Sixteen-kilodalton-scale nanobody meets a Vibrio acyltransferase

The target is an acyltransferase from Vibrio, or possibly one domain of it: MNIHKIKSLITLKLFNKLRFKSTAKVNISPFAKLRGCRIQIQGKNNTLTIEANTYLKNTCIEIVGNNCQVHIGHHVHIGDDCYLSAREAGTILSIGNHTCLSRNVKLMTSDGHDILKDGVRINQAKSIKVGQSVWITDNVTVLKGVTVGDGAILGINSTVTKSVGEKEVAVGNPAKIVTDNIEWKASLTY

The starting nanobody, numbered sequentially along the chain, was: EVQLVESGGGLVQPGGSLRLSCAASGVTFIVLVMGWFRQAPGKGREFVATHLDPDDPDRTNYADSVKGRFTISRDNAGNSVYLQMNSLRAEDTAVYYCLFQARGPDTWGDAKNYWGQGTQVTVSS

The two are predicted to dock like this:
Amino acid sequence: MNIHKIKSLITLKLFNKLRFKSTAKVNISPFAKLRGCRIQIQGKNNTLTIEANTYLKNTCIEIVGNNCQVHIGHHVHIGDDCYLSAREAGTILSIGNHTCLSRNVKLMTSDGHDILKDGVRINQAKSIKVGQSVWITDNVTVLKGVTVGDGAILGINSTVTKSVGEKEVAVGNPAKIVTDNIEWKASLTY
Amino acid sequence: EVQLVESGGGLVQPGGSLRLSCAASGVTFIVLVMGWFRQAPGKGREFVATHLDPDDPDRTNYADSVKGRFTISRDNAGNSVYLQMNSLRAEDTAVYYCLFQARGPDTWGDAKNYWGQGTQVTVSS
Repeated sequence: MNIHKIKSLITLKLFNKLRFKSTAKVNISPFAKLRGCRIQIQGKNNTLTIEANTYLKNTCIEIVGNNCQVHIGHHVHIGDDCYLSAREAGTILSIGNHTCLSRNVKLMTSDGHDILKDGVRINQAKSIKVGQSVWITDNVTVLKGVTVGDGAILGINSTVTKSVGEKEVAVGNPAKIVTDNIEWKASLTY
Repeated sequence: EVQLVESGGGLVQPGGSLRLSCAASGVTFIVLVMGWFRQAPGKGREFVATHLDPDDPDRTNYADSVKGRFTISRDNAGNSVYLQMNSLRAEDTAVYYCLFQARGPDTWGDAKNYWGQGTQVTVSS
């Protein structure tokens, strides 16, 4: 165990609330910055990966189930009060490199309760994939089974129930595609 | 591909018991729901019991007509589901089918339903 990994672990425990079951596989880059986050990993064979130069502020990550994964790429920014959840059996929540989540964004692979029709569950958990260089604005909820293509934008207060293509802009509840072939810039205008 | 084989059916007197078993072969992915349905002559297939979660033994659901008499259980390691049927009645006579609902290797897609071929249960004097 190298000195950088030891210092990174101390820093993580100092600035965040971490609850990891002993079977969890946790790979947080020493060059990622997590401040004020709450991370819970419960169940069996669950994995959390956070790559370098990624910043998470006051974000909740929940991995509860078996064989679930959360993977956050490099150069990702996640603002206050976001909630990232991979639950139940075998679901993956992934966020591609250079993606930005503003505030109060919710990504959930599971509804958390059974909806039954004729005794059979109809709302099985499903993975979520957010591509690279995606901009998810304030108060967006992304539901299970959604894929968001590279360079897409999810507009403020939207509920995204269906997949969004590359460089598309989706807004509303339920979200609809309103334009495409756009480019957004991470640099602040102010 | 995935194949489900039921066993344990047969002829039994009213008030008797049977234990049905169903085992899956060819499963390389997570099985989420395991369950039992039945079809009496001239009727549609009806729900009997489901076990809704590979990890929580208490997430079960039963048709009202079998509550208290039938018990579902599962063995995840063997990809098997069981139905203990007690206090059998003539109305329980049917072909019993097992159901597996599973997500394939592509975790992005919908879960699929897999059905067995059925096993006959006859409750008669």

All structures and binding outcomes here are computed predictions, and none has been checked by experiment.

The first trial was R103L, in the binder's CDR3, where the arginine hydrogen-bonded to the backbone of target A89 and A125. The predicted verdict was strongly detrimental, and no reliable bound structure emerged. Leucine has no side-chain hydrogen-bond donors, so it probably left a link between two target loops unmade.

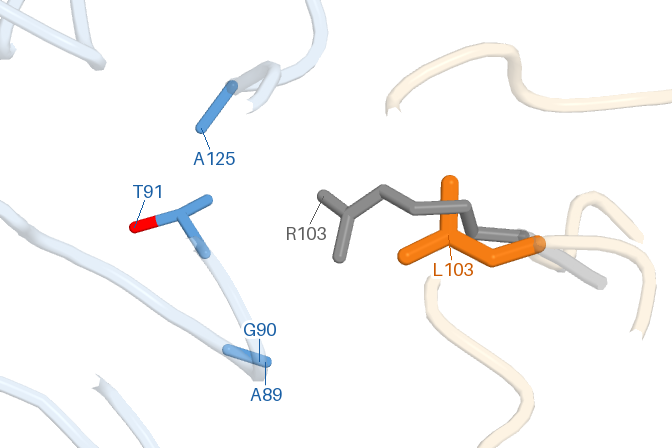
R103L near target A89 and A125, with the old side chain gray, the new one orange and target residues blue. These views use one predicted model apiece and draw its polar contacts as dashes; the description keeps to bonds found in a majority of the models.

The second trial combined T50Y and L99Y. In CDR2, T50 hydrogen-bonded to the backbone of target G119, while L99 in CDR3 rested against target V120. This pair was flagged as probably far looser than the parent sequence. The variant could not be placed with confidence. Two large rings may have crowded that target loop, though neither change can be blamed individually.

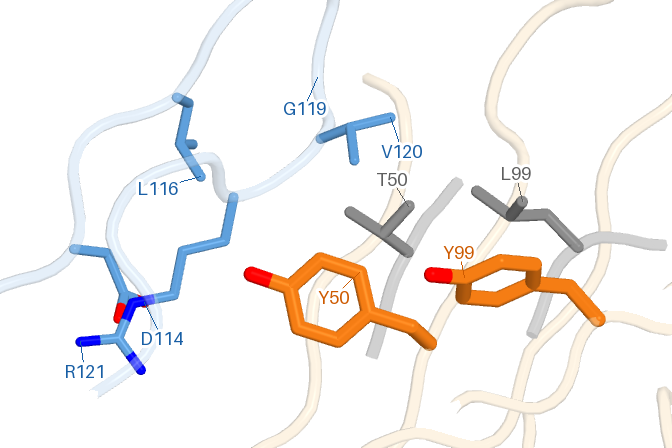
T50Y and L99Y near target G119 and V120.

The third trial, R103A, replaced the arginine that reached the backbone of target A89 and A125. It yielded a binder predicted to grip much less firmly, again with no dependable pose. Since a small side chain fared as badly as leucine, the likely problem was the loss of arginine's reach and hydrogen bonds.

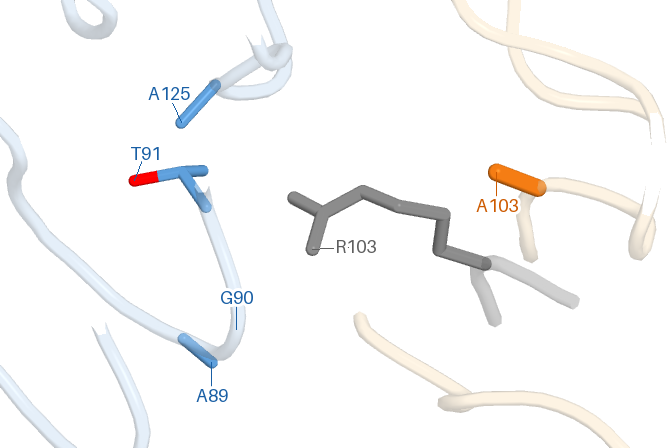
R103A near target A89, G90 and A125.

The fourth trial made L52P in CDR2, where the leucine lay against target L116. The predicted effect was very harmful, and the binding mode became uncertain. Proline may have both removed a hydrophobic contact and distorted the CDR2 backbone.

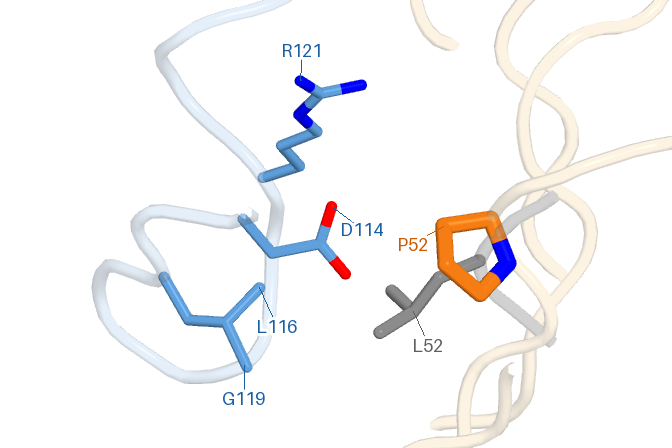
L52P near target D114 and L116.

The fifth trial paired V33T in CDR1 with A111P in CDR3. V33 only grazed target Q124, and A111 sat against the same residue. The variant came out as probably tighter than the parent sequence. T33 now hydrogen-bonded to Q124, P111 contacted both Q124 and target K126, and binder L52 picked up a contact with target D114. Threonine offers a hydroxyl in roughly valine's shape, which suits a glutamine neighbor, and proline may have steadied CDR3. Their separate contributions were unresolved, and both were carried forward in the new parent sequence.

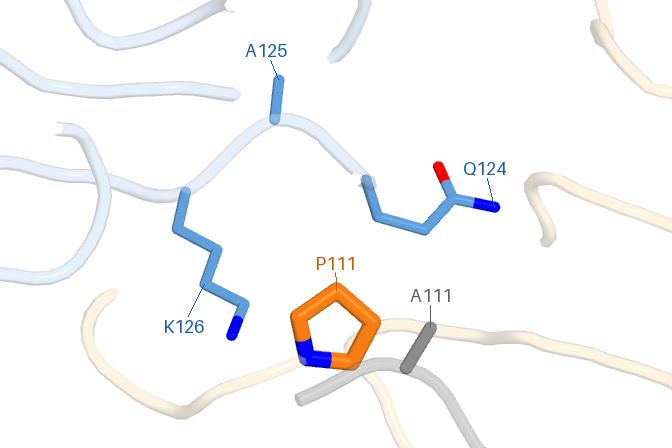
A111P near target Q124, A125 and K126.

The sixth trial was I30R, at a CDR1 position touching target A89. The modelled grip was about as firm as before, and the change was not kept. Arginine still touched A89, presumably through its hydrocarbon stem. Binder T107 gained hydrogen bonds to target G90 and S127, while R103 lost its bond to A89, so the shifts may have offset each other.

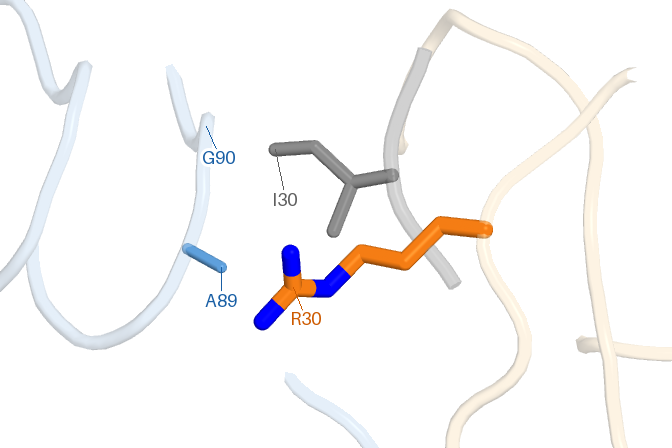
I30R near target A89 and G90.

The seventh trial made W108T in CDR3, where the tryptophan spread across target I92, S94, S127 and K129. The predicted verdict was strongly beneficial. T108 made a more compact contact with target S127 and G145, and its neighbor T107 gained a backbone-to-backbone hydrogen bond with S127 and another to that serine's side chain. A smaller residue apparently let the loop settle against the target strand. This came despite lost contacts from binder L99 to target V120, Q101 to R121 and D110 to K126. The variant became the parent sequence.

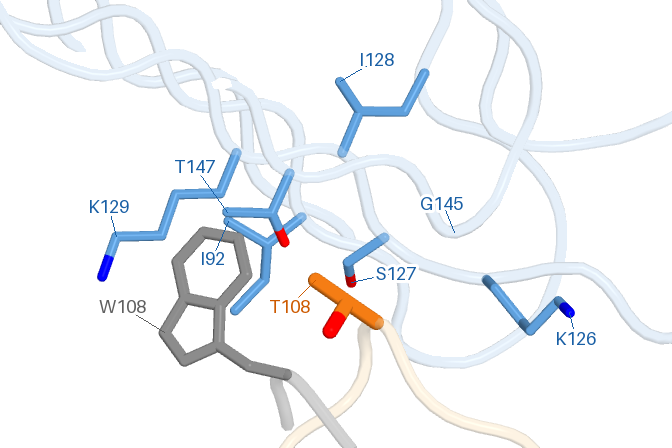
W108T near target I92, S127, K129 and G145.

The eighth trial combined R103P and P111F. R103 bonded to the backbone of target A89 and A125, and P111 leaned on target Q124. Binding was predicted to be far looser than for the parent sequence. P103 had no persistent target contact, whereas F111 touched Q124 and K126. Given the earlier changes at 103, losing arginine could explain the drop, leaving phenylalanine's own effect unknown.

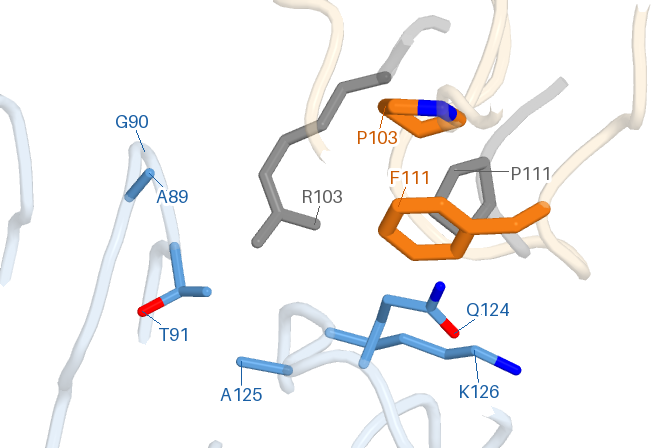
R103P and P111F near target A89, Q124, A125 and K126.

The ninth trial joined I30R with R59S. I30 touched target A89, and R59 in CDR2 formed a salt bridge with target D114 while lying near the like-charged target R121. The result was a much weaker predicted grip. R30 kept the A89 contact, but S59 made no lasting contact. Because I30R alone had been neutral in an earlier parent sequence, the lost salt bridge was the likelier cause.

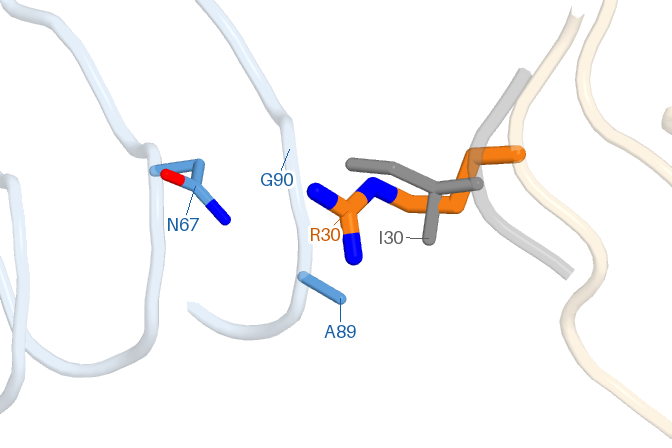
I30R near target N67, A89 and G90.

The tenth trial made D55S and T108W. D55 in CDR2 sat against target N66 and hydrogen-bonded to it, and T108 touched target S127 and G145. The prediction rated the pair as highly detrimental. S55 scarcely reached N66. W108 covered the target surface from I92 to K129 again, and T107 traded its two bonds with S127 for one from its backbone to the serine side chain. Undoing the seventh trial probably accounted for much of the loss, so the cost of D55S remained unclear.

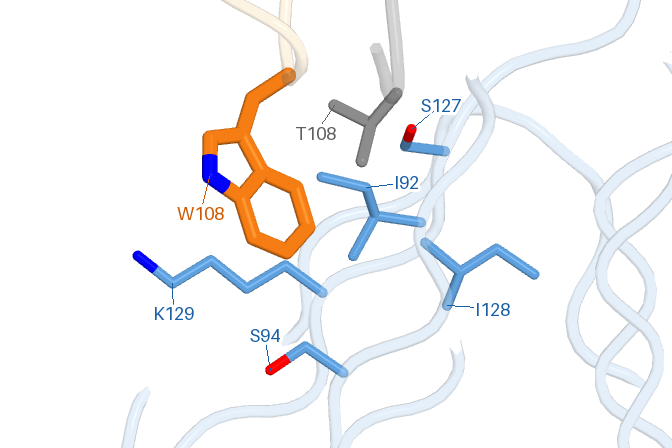
T108W near target I92, S94, S127 and K129, with the old binder laid onto the new pose.

The eleventh trial changed only the threonine beside target S127 and G145, with T108Y. It was flagged as probably far looser than the parent sequence. Tyrosine touched target I92, S127 and K129 and hydrogen-bonded to S94, yet T107 rearranged its bonds to S127 just as it had with tryptophan. An aromatic ring here seemed to buy extra contact at the expense of close backbone pairing.

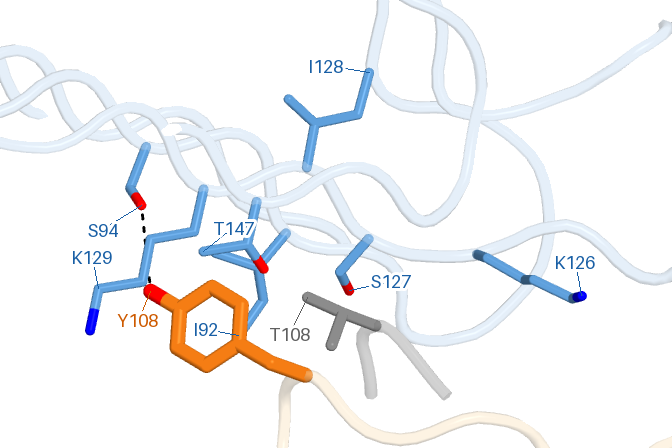
T108Y near target I92, S94, S127 and K129.

The twelfth trial was Q101W in CDR3, where the glutamine by now only brushed target V120, R121 and Q124. This binder was expected to hold far less firmly, and no trustworthy complex was obtained. Such light contacts do not explain the loss, although there may simply have been no room for tryptophan.

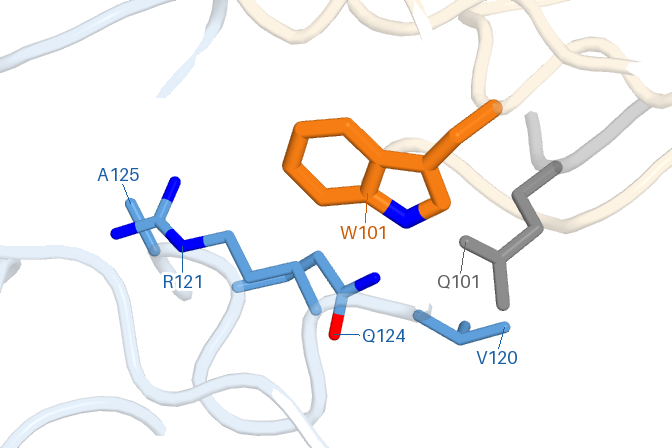
Q101W near target V120, R121 and Q124.

The thirteenth trial paired T50I with T108D. T50 bonded to the backbone of target G119, and T108 rested on target S127 and G145. The computed effect was severely detrimental. I50, lacking a hydroxyl, merely skimmed G119 and V120, and D108 hardly met S127. Binder T107 lost its backbone pairing with S127 and T33 its bond to Q124, though L99 and Q101 regained earlier contacts. Either change could have been responsible, but small size alone did not appear to secure the fit at 108.

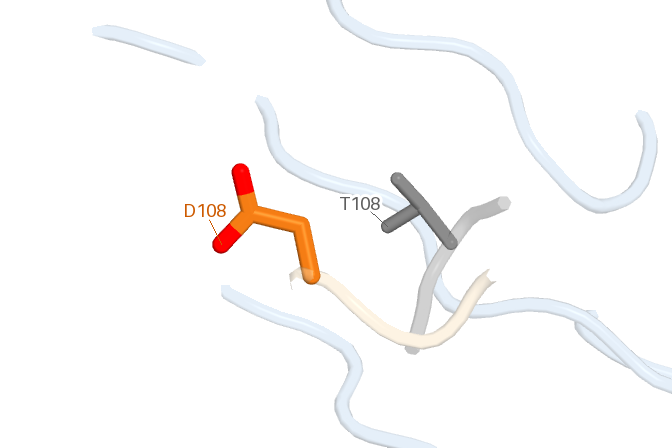
T108D with the old binder laid onto the new pose and no target residue close enough to be drawn.

The fourteenth trial combined T108W and P111A, replacing the residues against target S127 and G145 and against target Q124, respectively. Predicted binding was much looser than for the parent sequence. W108 returned to its broad patch, T107 again lost its paired bonds to S127, and A111 kept only slight contact with Q124. This fitted the pattern for rings at 108 without establishing what proline contributed.

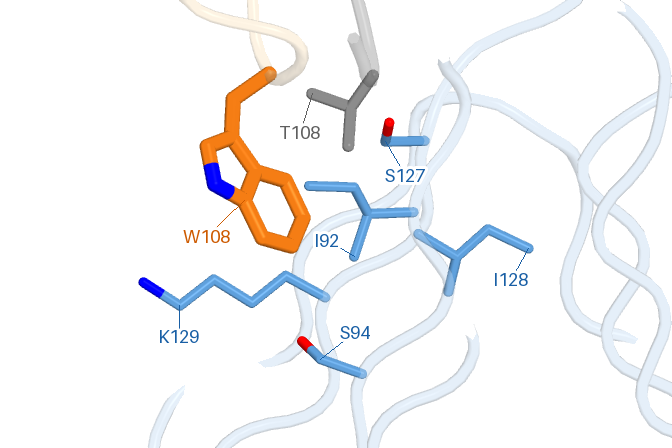
T108W near target I92, S94, S127 and K129, with the old binder laid onto the new pose.

The fifteenth trial made G109Q in CDR3, where the glycine lay just within reach of target K126. The predicted grip was essentially unchanged, and the parent sequence stayed. Glutamine was equally peripheral to K126, suggesting that its side chain found little to engage.

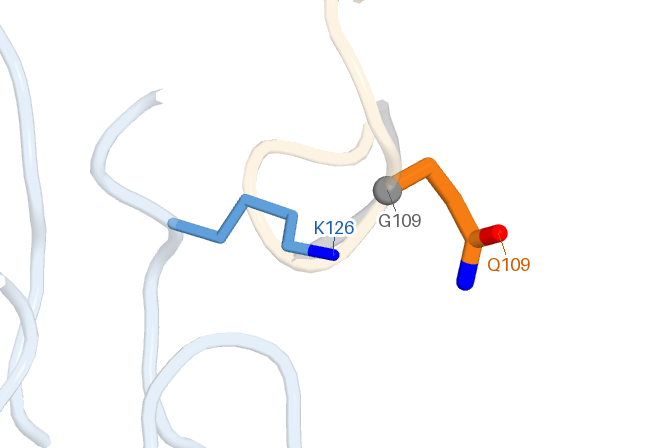
G109Q near target K126.

The sixteenth trial was L52R, replacing the leucine against target L116. The predicted verdict was detrimental, though less so than for proline. R52 formed a salt bridge with target D114, but gave up L116 and pressed against the positively charged target R121. Charge repulsion and the lost hydrophobic contact probably outweighed the new bridge.

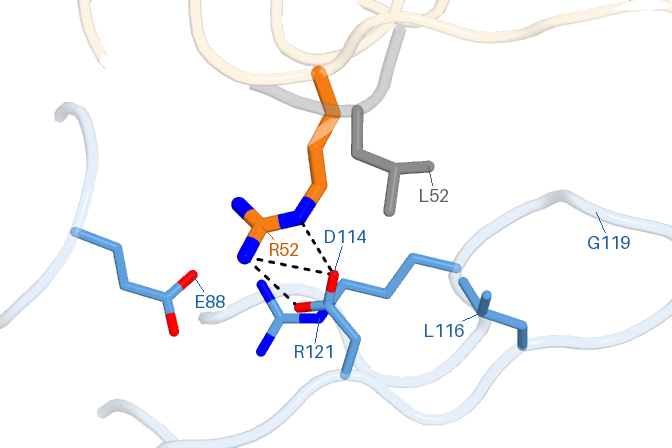
L52R near target D114, L116 and R121.

The best design was the one from the seventh trial, carrying V33T, W108T and A111P. It had a confidently modelled interface and was predicted to bind far better than the start: EVQLVESGGGLVQPGGSLRLSCAASGVTFIVLTMGWFRQAPGKGREFVATHLDPDDPDRTNYADSVKGRFTISRDNAGNSVYLQMNSLRAEDTAVYYCLFQARGPDTTGDPKNYWGQGTQVTVSS

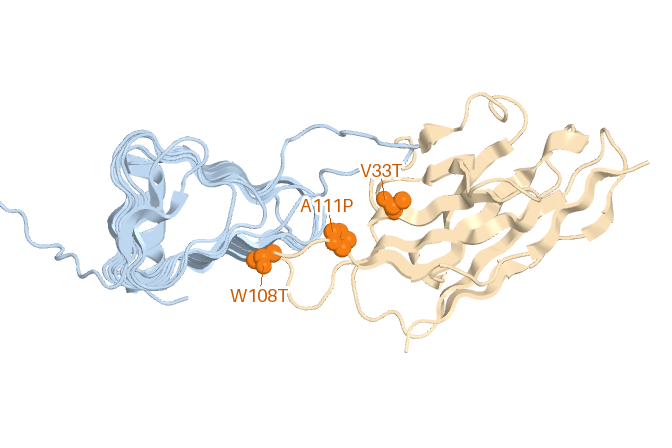
The final complex, with the target pale blue, the binder pale orange and side chains that differ from the start shown as orange spheres.

For this target, the predictions favor a binder that hydrogen-bonds to exposed backbone. That means arginine at 103 for target A89 and A125, and threonine at 108, which appears to let T107 pair with target S127. Threonine at 50, bonded to target G119, also looks worth keeping, although it was only changed alongside other residues. In CDR2, the predictions favor leucine at 52 against target L116 and, less directly, arginine at 59 opposite target D114. T33 and P111 were favored as a pair around target Q124.

The final model also had framework F37 and F47 against the target's D118 to V120 loop, D55 bonded to target N66, and D110 in a salt bridge with target K126, none tested alone. Positions 30 and 109 each tolerated a long polar side chain. The predictions argue against replacing R103, putting aromatic rings at 108, tryptophan at 101, or proline or arginine at 52.